# Mutations in an antibody Fv directed at the molybdopterin synthase sulfur carrier subunit

The target was the bacterial molybdopterin synthase sulfur carrier subunit: MNLTIKYYAFLRDKAGVSSEVIDVDIRTAEELYNLLNEKYQFQIDKSQLRVAVNDEFVDFNTSLVGNDKVVFIPPVAGG

The starting Fv, numbered sequentially along each chain, was: VH: EVQLVESGGGLVKPGGSLKLSCAASGFTFSEYSMSWVRQTPEKRLEWVAMIRDDGGTTYYPDSVKGRFTISRDNAKNTLYLQMSSLRSEDTAMYYCARLQFTNLIEYWGQGTLVTVSS VL: DIQMTQSPASQSASLGESVTITCLASQTIPYGLAWYQQKPGKSPQLLIYAADFLADGVPSRFSGSGSGTKFSFKISSLQAEDFVSYYCQQYSGRRMTFGGGTKLEIK

Computed backbone of the complex, before any changes:
Amino acid sequence: MNLTIKYYAFLRDKAGVSSEVIDVDIRTAEELYNLLNEKYQFQIDKSQLRVAVNDEFVDFNTSLVGNDKVVFIPPVAGG
Amino acid sequence: EVQLVESGGGLVKPGGSLKLSCAASGFTFSEYSMSWVRQTPEKRLEWVAMIRDDGGTTYYPDSVKGRFTISRDNAKNTLYLQMSSLRSEDTAMYYCARLQFTNLIEYWGQGTLVTVSS
Amino acid sequence: DIQMTQSPASQSASLGESVTITCLASQTIPYGLAWYQQKPGKSPQLLIYAADFLADGVPSRFSGSGSGTKFSFKISSLQAEDFVSYYCQQYSGRRMTFGGGTKLEIK
Repeated sequence: MNLTIKYYAFLRDKAGVSSEVIDVDIRTAEELYNLLNEKYQFQIDKSQLRVAVNDEFVDFNTSLVGNDKVVFIPPVAGG
Repeated sequence: EVQLVESGGGLVKPGGSLKLSCAASGFTFSEYSMSWVRQTPEKRLEWVAMIRDDGGTTYYPDSVKGRFTISRDNAKNTLYLQMSSLRSEDTAMYYCARLQFTNLIEYWGQGTLVTVSS
Repeated sequence: DIQMTQSPASQSASLGESVTITCLASQTIPYGLAWYQQKPGKSPQLLIYAADFLADGVPSRFSGSGSGTKFSFKISSLQAEDFVSYYCQQYSGRRMTFGGGTKLEIK
């Protein structure tokens, strides 16, 4: 599925981009985070983050669908 | 540094029109959703318009829907609010706002005063 | 729309004391709640986002907590510059709404 990811704060620094469109075979926001955490080495547990999908805060177990916009929201001290 | 500078406020009679502008600098304007928020004389804060960074999606509360139009010109780094059919209850300080993390107001401008009075 | 009921509307306190301001949401919201400070004649400034995350450069005497319908904002060891106005804002959906504000006055 195609997803749009926006990065802020230290997540943006680690990813090296402000946003990206990716084509991945995953089911949940948690699975997406695990994939990106491995790729970019964010080195922060999802319990220290918030996640929003299409401008709404959701749980990490939320199912994703194609063309979703996903934002991971870090604490400030992580920058 | 992030800067948002509003202009175009003033005194207008009920039923009149006004167009507000917000000049943005210090960031990549096209990457951020933007909003207008007003503060009434009673110090109440009210959201009045939002435009997404996808270039066209807009949202309004019922209190201004059909009377206010938010727009943006990414080439000029400028946000606009076209106001029409103005009422005395539209009297407020109007703030330009940069949104982050969905609809969080991260930065506020200095404001421009709109007074609707006979 | 989600109504935000902020209390108290005003509060008197002394330097060095702690104060707590509350916002109640008309329905459950996850973490999409922010707190702003507004000095007289100035625009609001972000202090807390996502209910309990401190914005960049904000002193640690400010903190947020809560979930669901009840959210709290606390200032520990009040400083002279803290006696200004505070607002909550929900942004858990597309239609943001604000609390009515709290004016903090020095005793």

All structures and binding outcomes came from computational prediction rather than measurement.

## Heavy-chain T102R

For heavy-chain T102R, the predicted verdict was far worse binding than the parent, at this point the starting design. The threonine had rested against target D55, whereas the mutant could not be placed reliably on the target. Arginine might have paired with that aspartate, but was probably too long for the site.

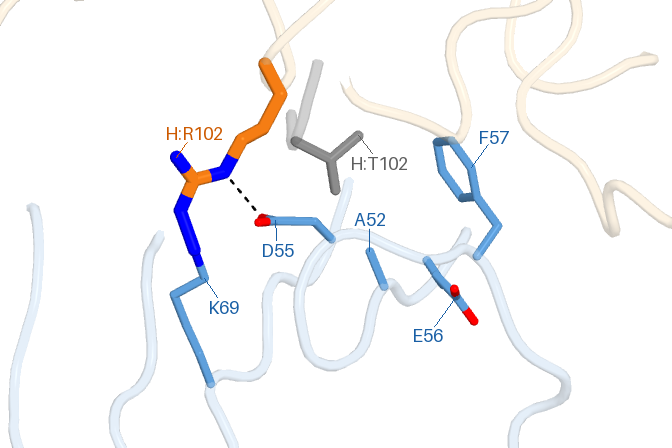
Heavy-chain T102R near target D55, E56 and K69, with the old side chain gray, the new one orange and target residues blue. The close-ups each come from a single predicted structure, whose polar contacts are dashed; a bond that most other predictions lack is treated as absent in the text.

## Heavy-chain N103H

The computed effect of heavy-chain N103H on binding was essentially nil. Histidine packed against target D55, which asparagine had only grazed, but the closer contact brought no evident benefit and the parent was retained.

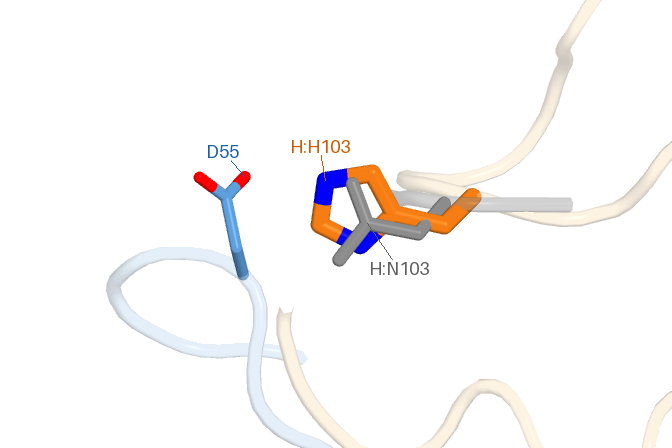
Heavy-chain N103H beside target D55.

## Heavy-chain D53A

As far as predicted binding went, heavy-chain D53A was detrimental. The CDR-H2 aspartate had formed a salt bridge with target K6, and the mutant had no dependable binding mode. Alanine cannot pair with lysine, so the lost charge was the likely cause.

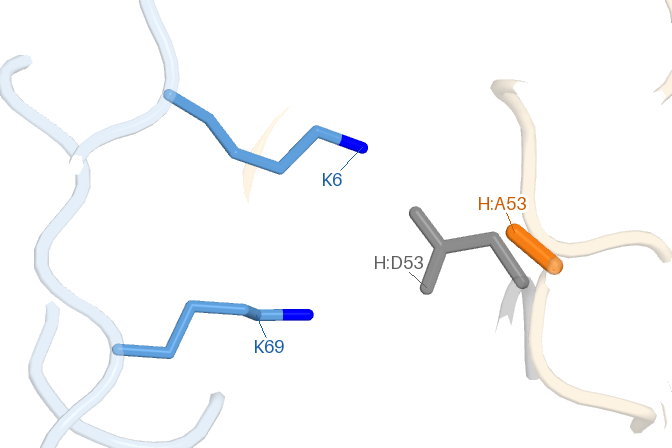
Heavy-chain D53A laid onto the parent's pose, with target K6 and K69.

## Heavy-chain T102K

Heavy-chain T102K amounted to a downgrade in modelled binding. Threonine's packing against target D55 gave way to an uncertain complex. The penalty was smaller than with arginine, but both results suggested that long, positive side chains fitted poorly despite the nearby acid.

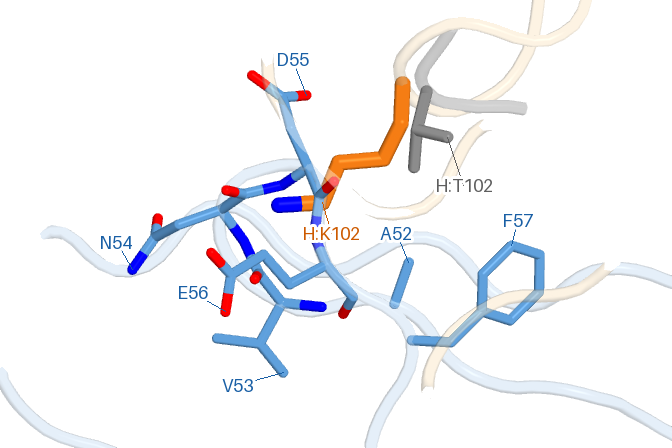
Heavy-chain T102K near target N54, D55 and E56.

## Heavy-chain T102V

For heavy-chain T102V, the prediction was no appreciable difference. Valine, similar to threonine in shape, kept the contact with target D55 and added target V71. Light-chain S92 gained a backbone hydrogen bond with target F57 and light-chain R94 a salt bridge with target D55, while light-chain Y31 lost its packing on target F57. The threonine hydroxyl appeared dispensable, but the mutation was not adopted.

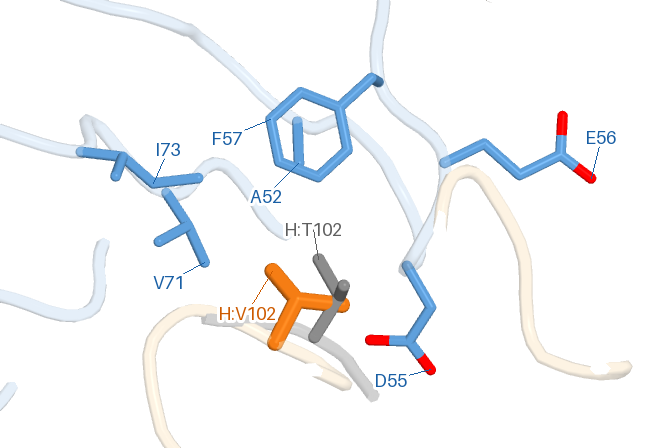
Heavy-chain T102V among target A52, D55 and V71.

## Light-chain A50L

What light-chain A50L did to predicted binding was to reduce it sharply. The CDR-L2 alanine had made only marginal contact with target R50, and leucine yielded no credible complex. A sparse contact, it seemed, did not imply room for a larger side chain.

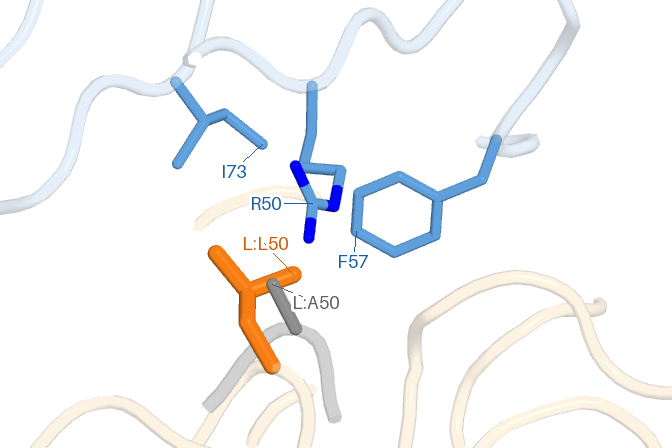
Light-chain A50L near target R50, F57 and I73.

## Light-chain G32L

In terms of computed binding, light-chain G32L was highly detrimental. The CDR-L1 glycine had just brushed target F57, and the mutant's position on the target was unresolved. Leucine may have crowded the interface or disturbed a loop conformation that depended on glycine.

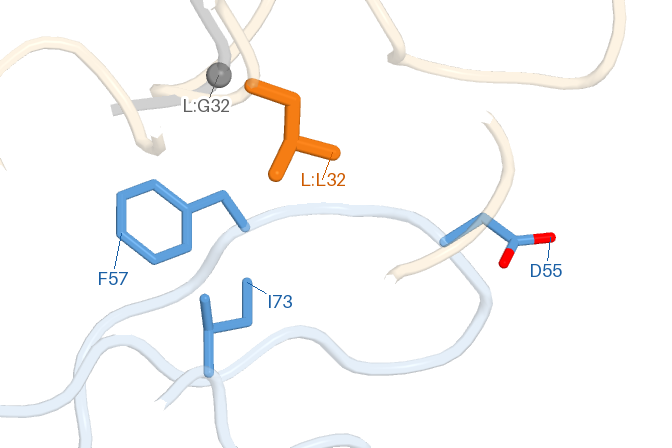
Light-chain G32L with target D55, F57 and I73.

## Light-chain Y49W

Light-chain Y49W represented a step down in expected binding. This framework tyrosine had packed against target I73 and V76 and hydrogen-bonded to the backbone of target P74 and V76. Tryptophan gave no reliable arrangement, plausibly because its ring is larger and lacks the hydroxyl.

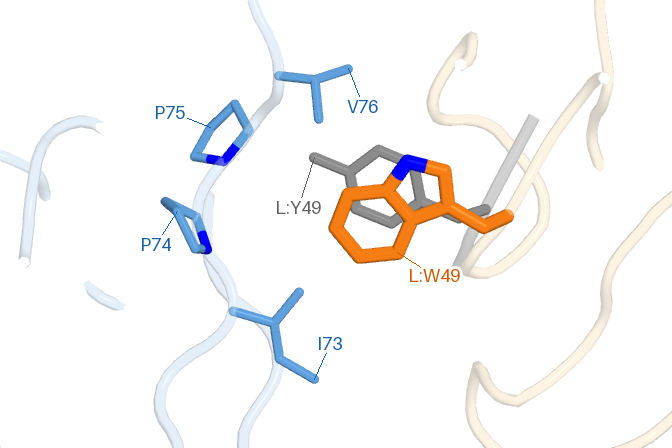
Light-chain Y49W beside target I73, P74, P75 and V76.

## Light-chain P30Y

For light-chain P30Y, the predicted verdict was far better binding. Proline had packed only against target F57, whereas tyrosine extended across F57, V58 and D59. Heavy-chain N103 gained a hydrogen bond to the backbone of target D55, and light-chain S92 a backbone-to-backbone bond with target F57, while heavy-chain E31 lost its backbone hydrogen bond to target K6. Broader coverage of the target strand by the aromatic ring probably contributed, as may the removal of proline's constraint on the loop. This variant became the parent.

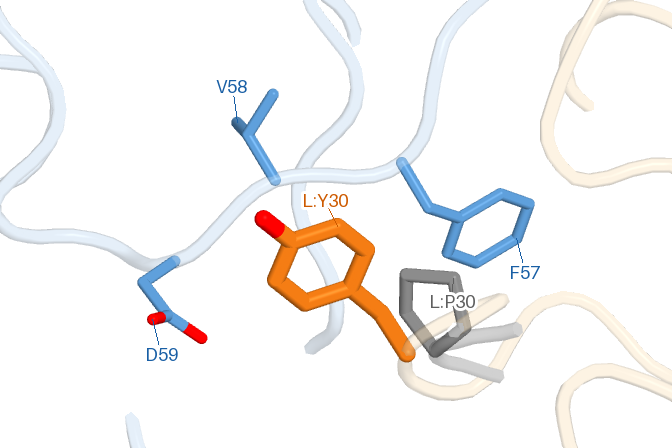
Light-chain P30Y alongside target F57, V58 and D59.

## Light-chain A50H

Relative to the new parent, the effect of light-chain A50H was a steep fall in modelled binding. Alanine had scarcely reached target R50, and histidine left the complex poorly defined. With both a polar and a hydrophobic replacement now disfavored, size was the simplest explanation.

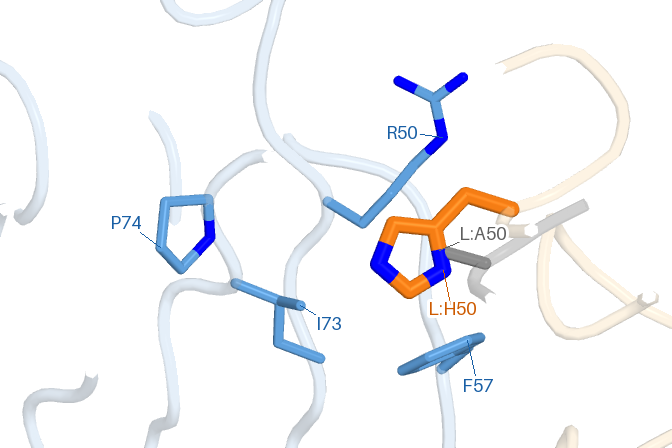
Light-chain A50H near target R50, F57, I73 and P74.

## Light-chain F53D

As far as predicted affinity went, light-chain F53D was severely detrimental. Phenylalanine had lain against target R50, P74 and P75, and the mutant could not be positioned with confidence. Any attraction between aspartate and the arginine apparently failed to replace a ring packed against two nonpolar prolines.

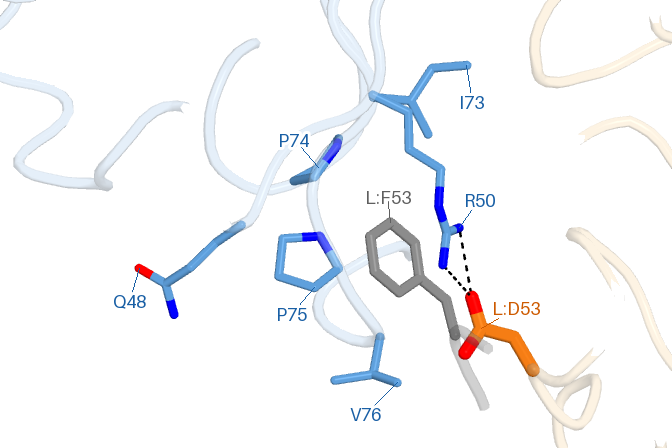
Light-chain F53D with target R50, P74 and P75.

## Light-chain D52M

Light-chain D52M constituted a major downgrade in computed binding. Aspartate had formed a salt bridge with target R50, and no trustworthy complex emerged with methionine. Unlike its aromatic neighbor, this position appeared to need a negative charge.

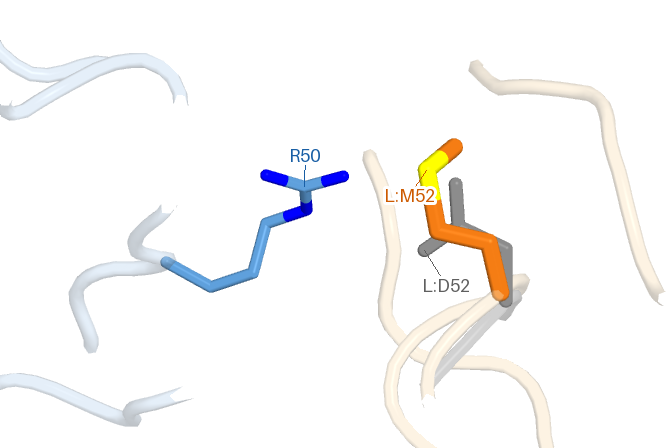
Light-chain D52M beside target R50.

## Light-chain Y31L

For light-chain Y31L, the prediction was much weaker binding. Tyrosine had packed against both target R50 and F57, but leucine kept only R50, and the hydrogen bond from heavy-chain N103 to the target D55 backbone disappeared. The smaller side chain seemed unable to span both residues.

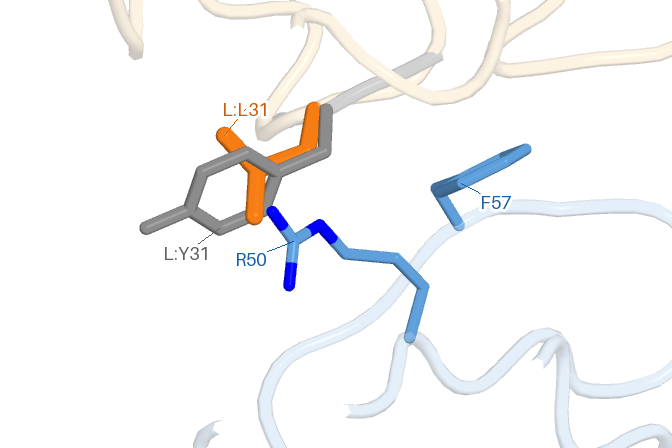
Light-chain Y31L with target R50 and F57.

## Light-chain G32V

The effect of light-chain G32V was to lower expected binding greatly. Glycine's glancing contact with target F57 gave way to an ill-defined complex. Valine is smaller than leucine, so its failure strengthened the inference that this position needed glycine's minimal size or backbone freedom.

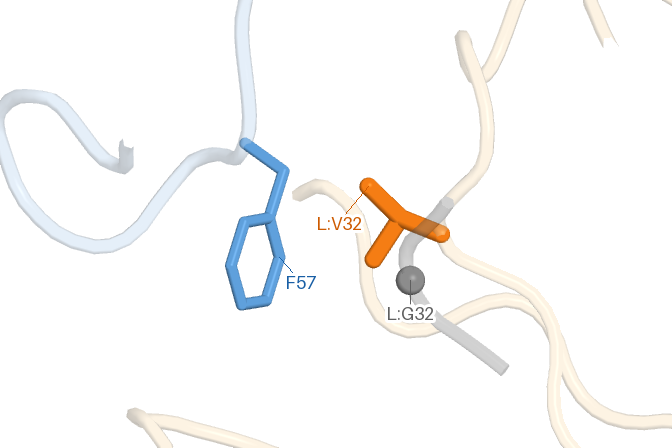
Light-chain G32V beside target F57.

## Light-chain S92W

With respect to modelled binding, light-chain S92W was strongly detrimental. Tryptophan preserved serine's packing and backbone hydrogen bond with target F57, and added packing on target E56 and a further bond to the target F57 backbone. These contacts did not explain the loss.

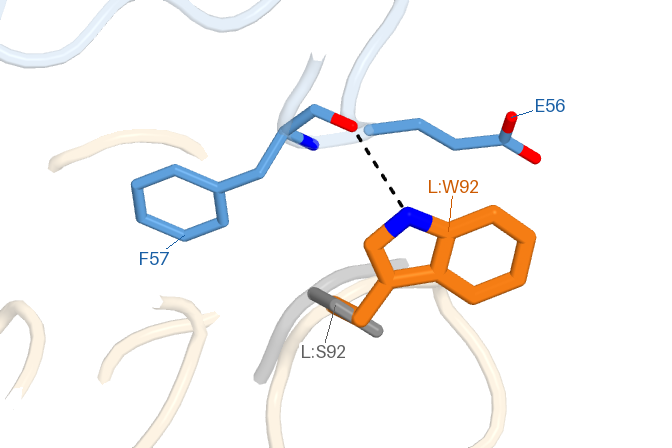
Light-chain S92W near target E56 and F57.

## Heavy-chain F101M

Heavy-chain F101M amounted to a large upgrade in predicted binding. The CDR-H3 phenylalanine had packed against target Y8, I73 and P74; methionine kept Y8 and exchanged the other two for A77. Heavy-chain N103 lost its hydrogen bond to the target D55 backbone. A flexible nonpolar side chain may have suited the target's C-terminal loop better than a rigid ring. The mutation was carried forward.

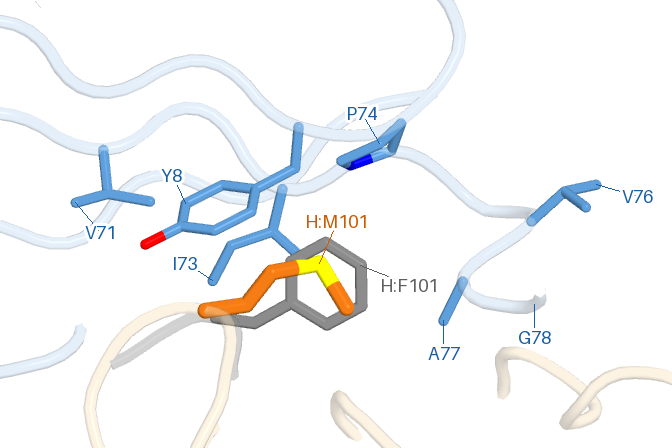
Heavy-chain F101M among target Y8, I73, P74 and A77.

## The design and its interface

The best design combined light-chain P30Y with heavy-chain F101M and was predicted to bind far better than the starting Fv.

Its sequence was: VH: EVQLVESGGGLVKPGGSLKLSCAASGFTFSEYSMSWVRQTPEKRLEWVAMIRDDGGTTYYPDSVKGRFTISRDNAKNTLYLQMSSLRSEDTAMYYCARLQMTNLIEYWGQGTLVTVSS VL: DIQMTQSPASQSASLGESVTITCLASQTIYYGLAWYQQKPGKSPQLLIYAADFLADGVPSRFSGSGSGTKFSFKISSLQAEDFVSYYCQQYSGRRMTFGGGTKLEIK

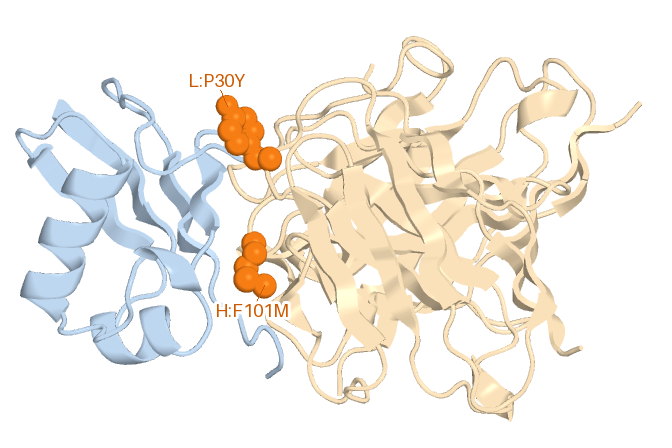
The whole final complex, with the target pale blue, the binder pale orange and the side chains from light-chain P30Y and heavy-chain F101M as orange spheres.

The predictions favored aromatic coverage of the target strand around F57. Light-chain Y30 spanned target F57 to D59, and light-chain Y31 bridged target F57 and R50. Light-chain Y91 and S92 also met target F57, and light-chain G93 formed a backbone hydrogen bond with target D55. Along target I73 to A77, the preferred residues were the hydrogen-bonding tyrosine at light-chain 49, the nonpolar ring at light-chain 53 and the flexible methionine at heavy-chain 101, which joined heavy-chain Q100 against target Y8.

Acidic side chains were favored at heavy-chain 53 and light-chain 52, opposite target K6 and R50 respectively. Heavy-chain R52 paired with target D55, although its contribution was not tested. Compact residues were preferred elsewhere: glycine at light-chain 32, alanine at light-chain 50, serine at light-chain 92, and threonine or valine at heavy-chain 102. The predictions argued against enlarging these residues, removing either acid, or introducing a charge merely because an opposite one lay nearby on the target.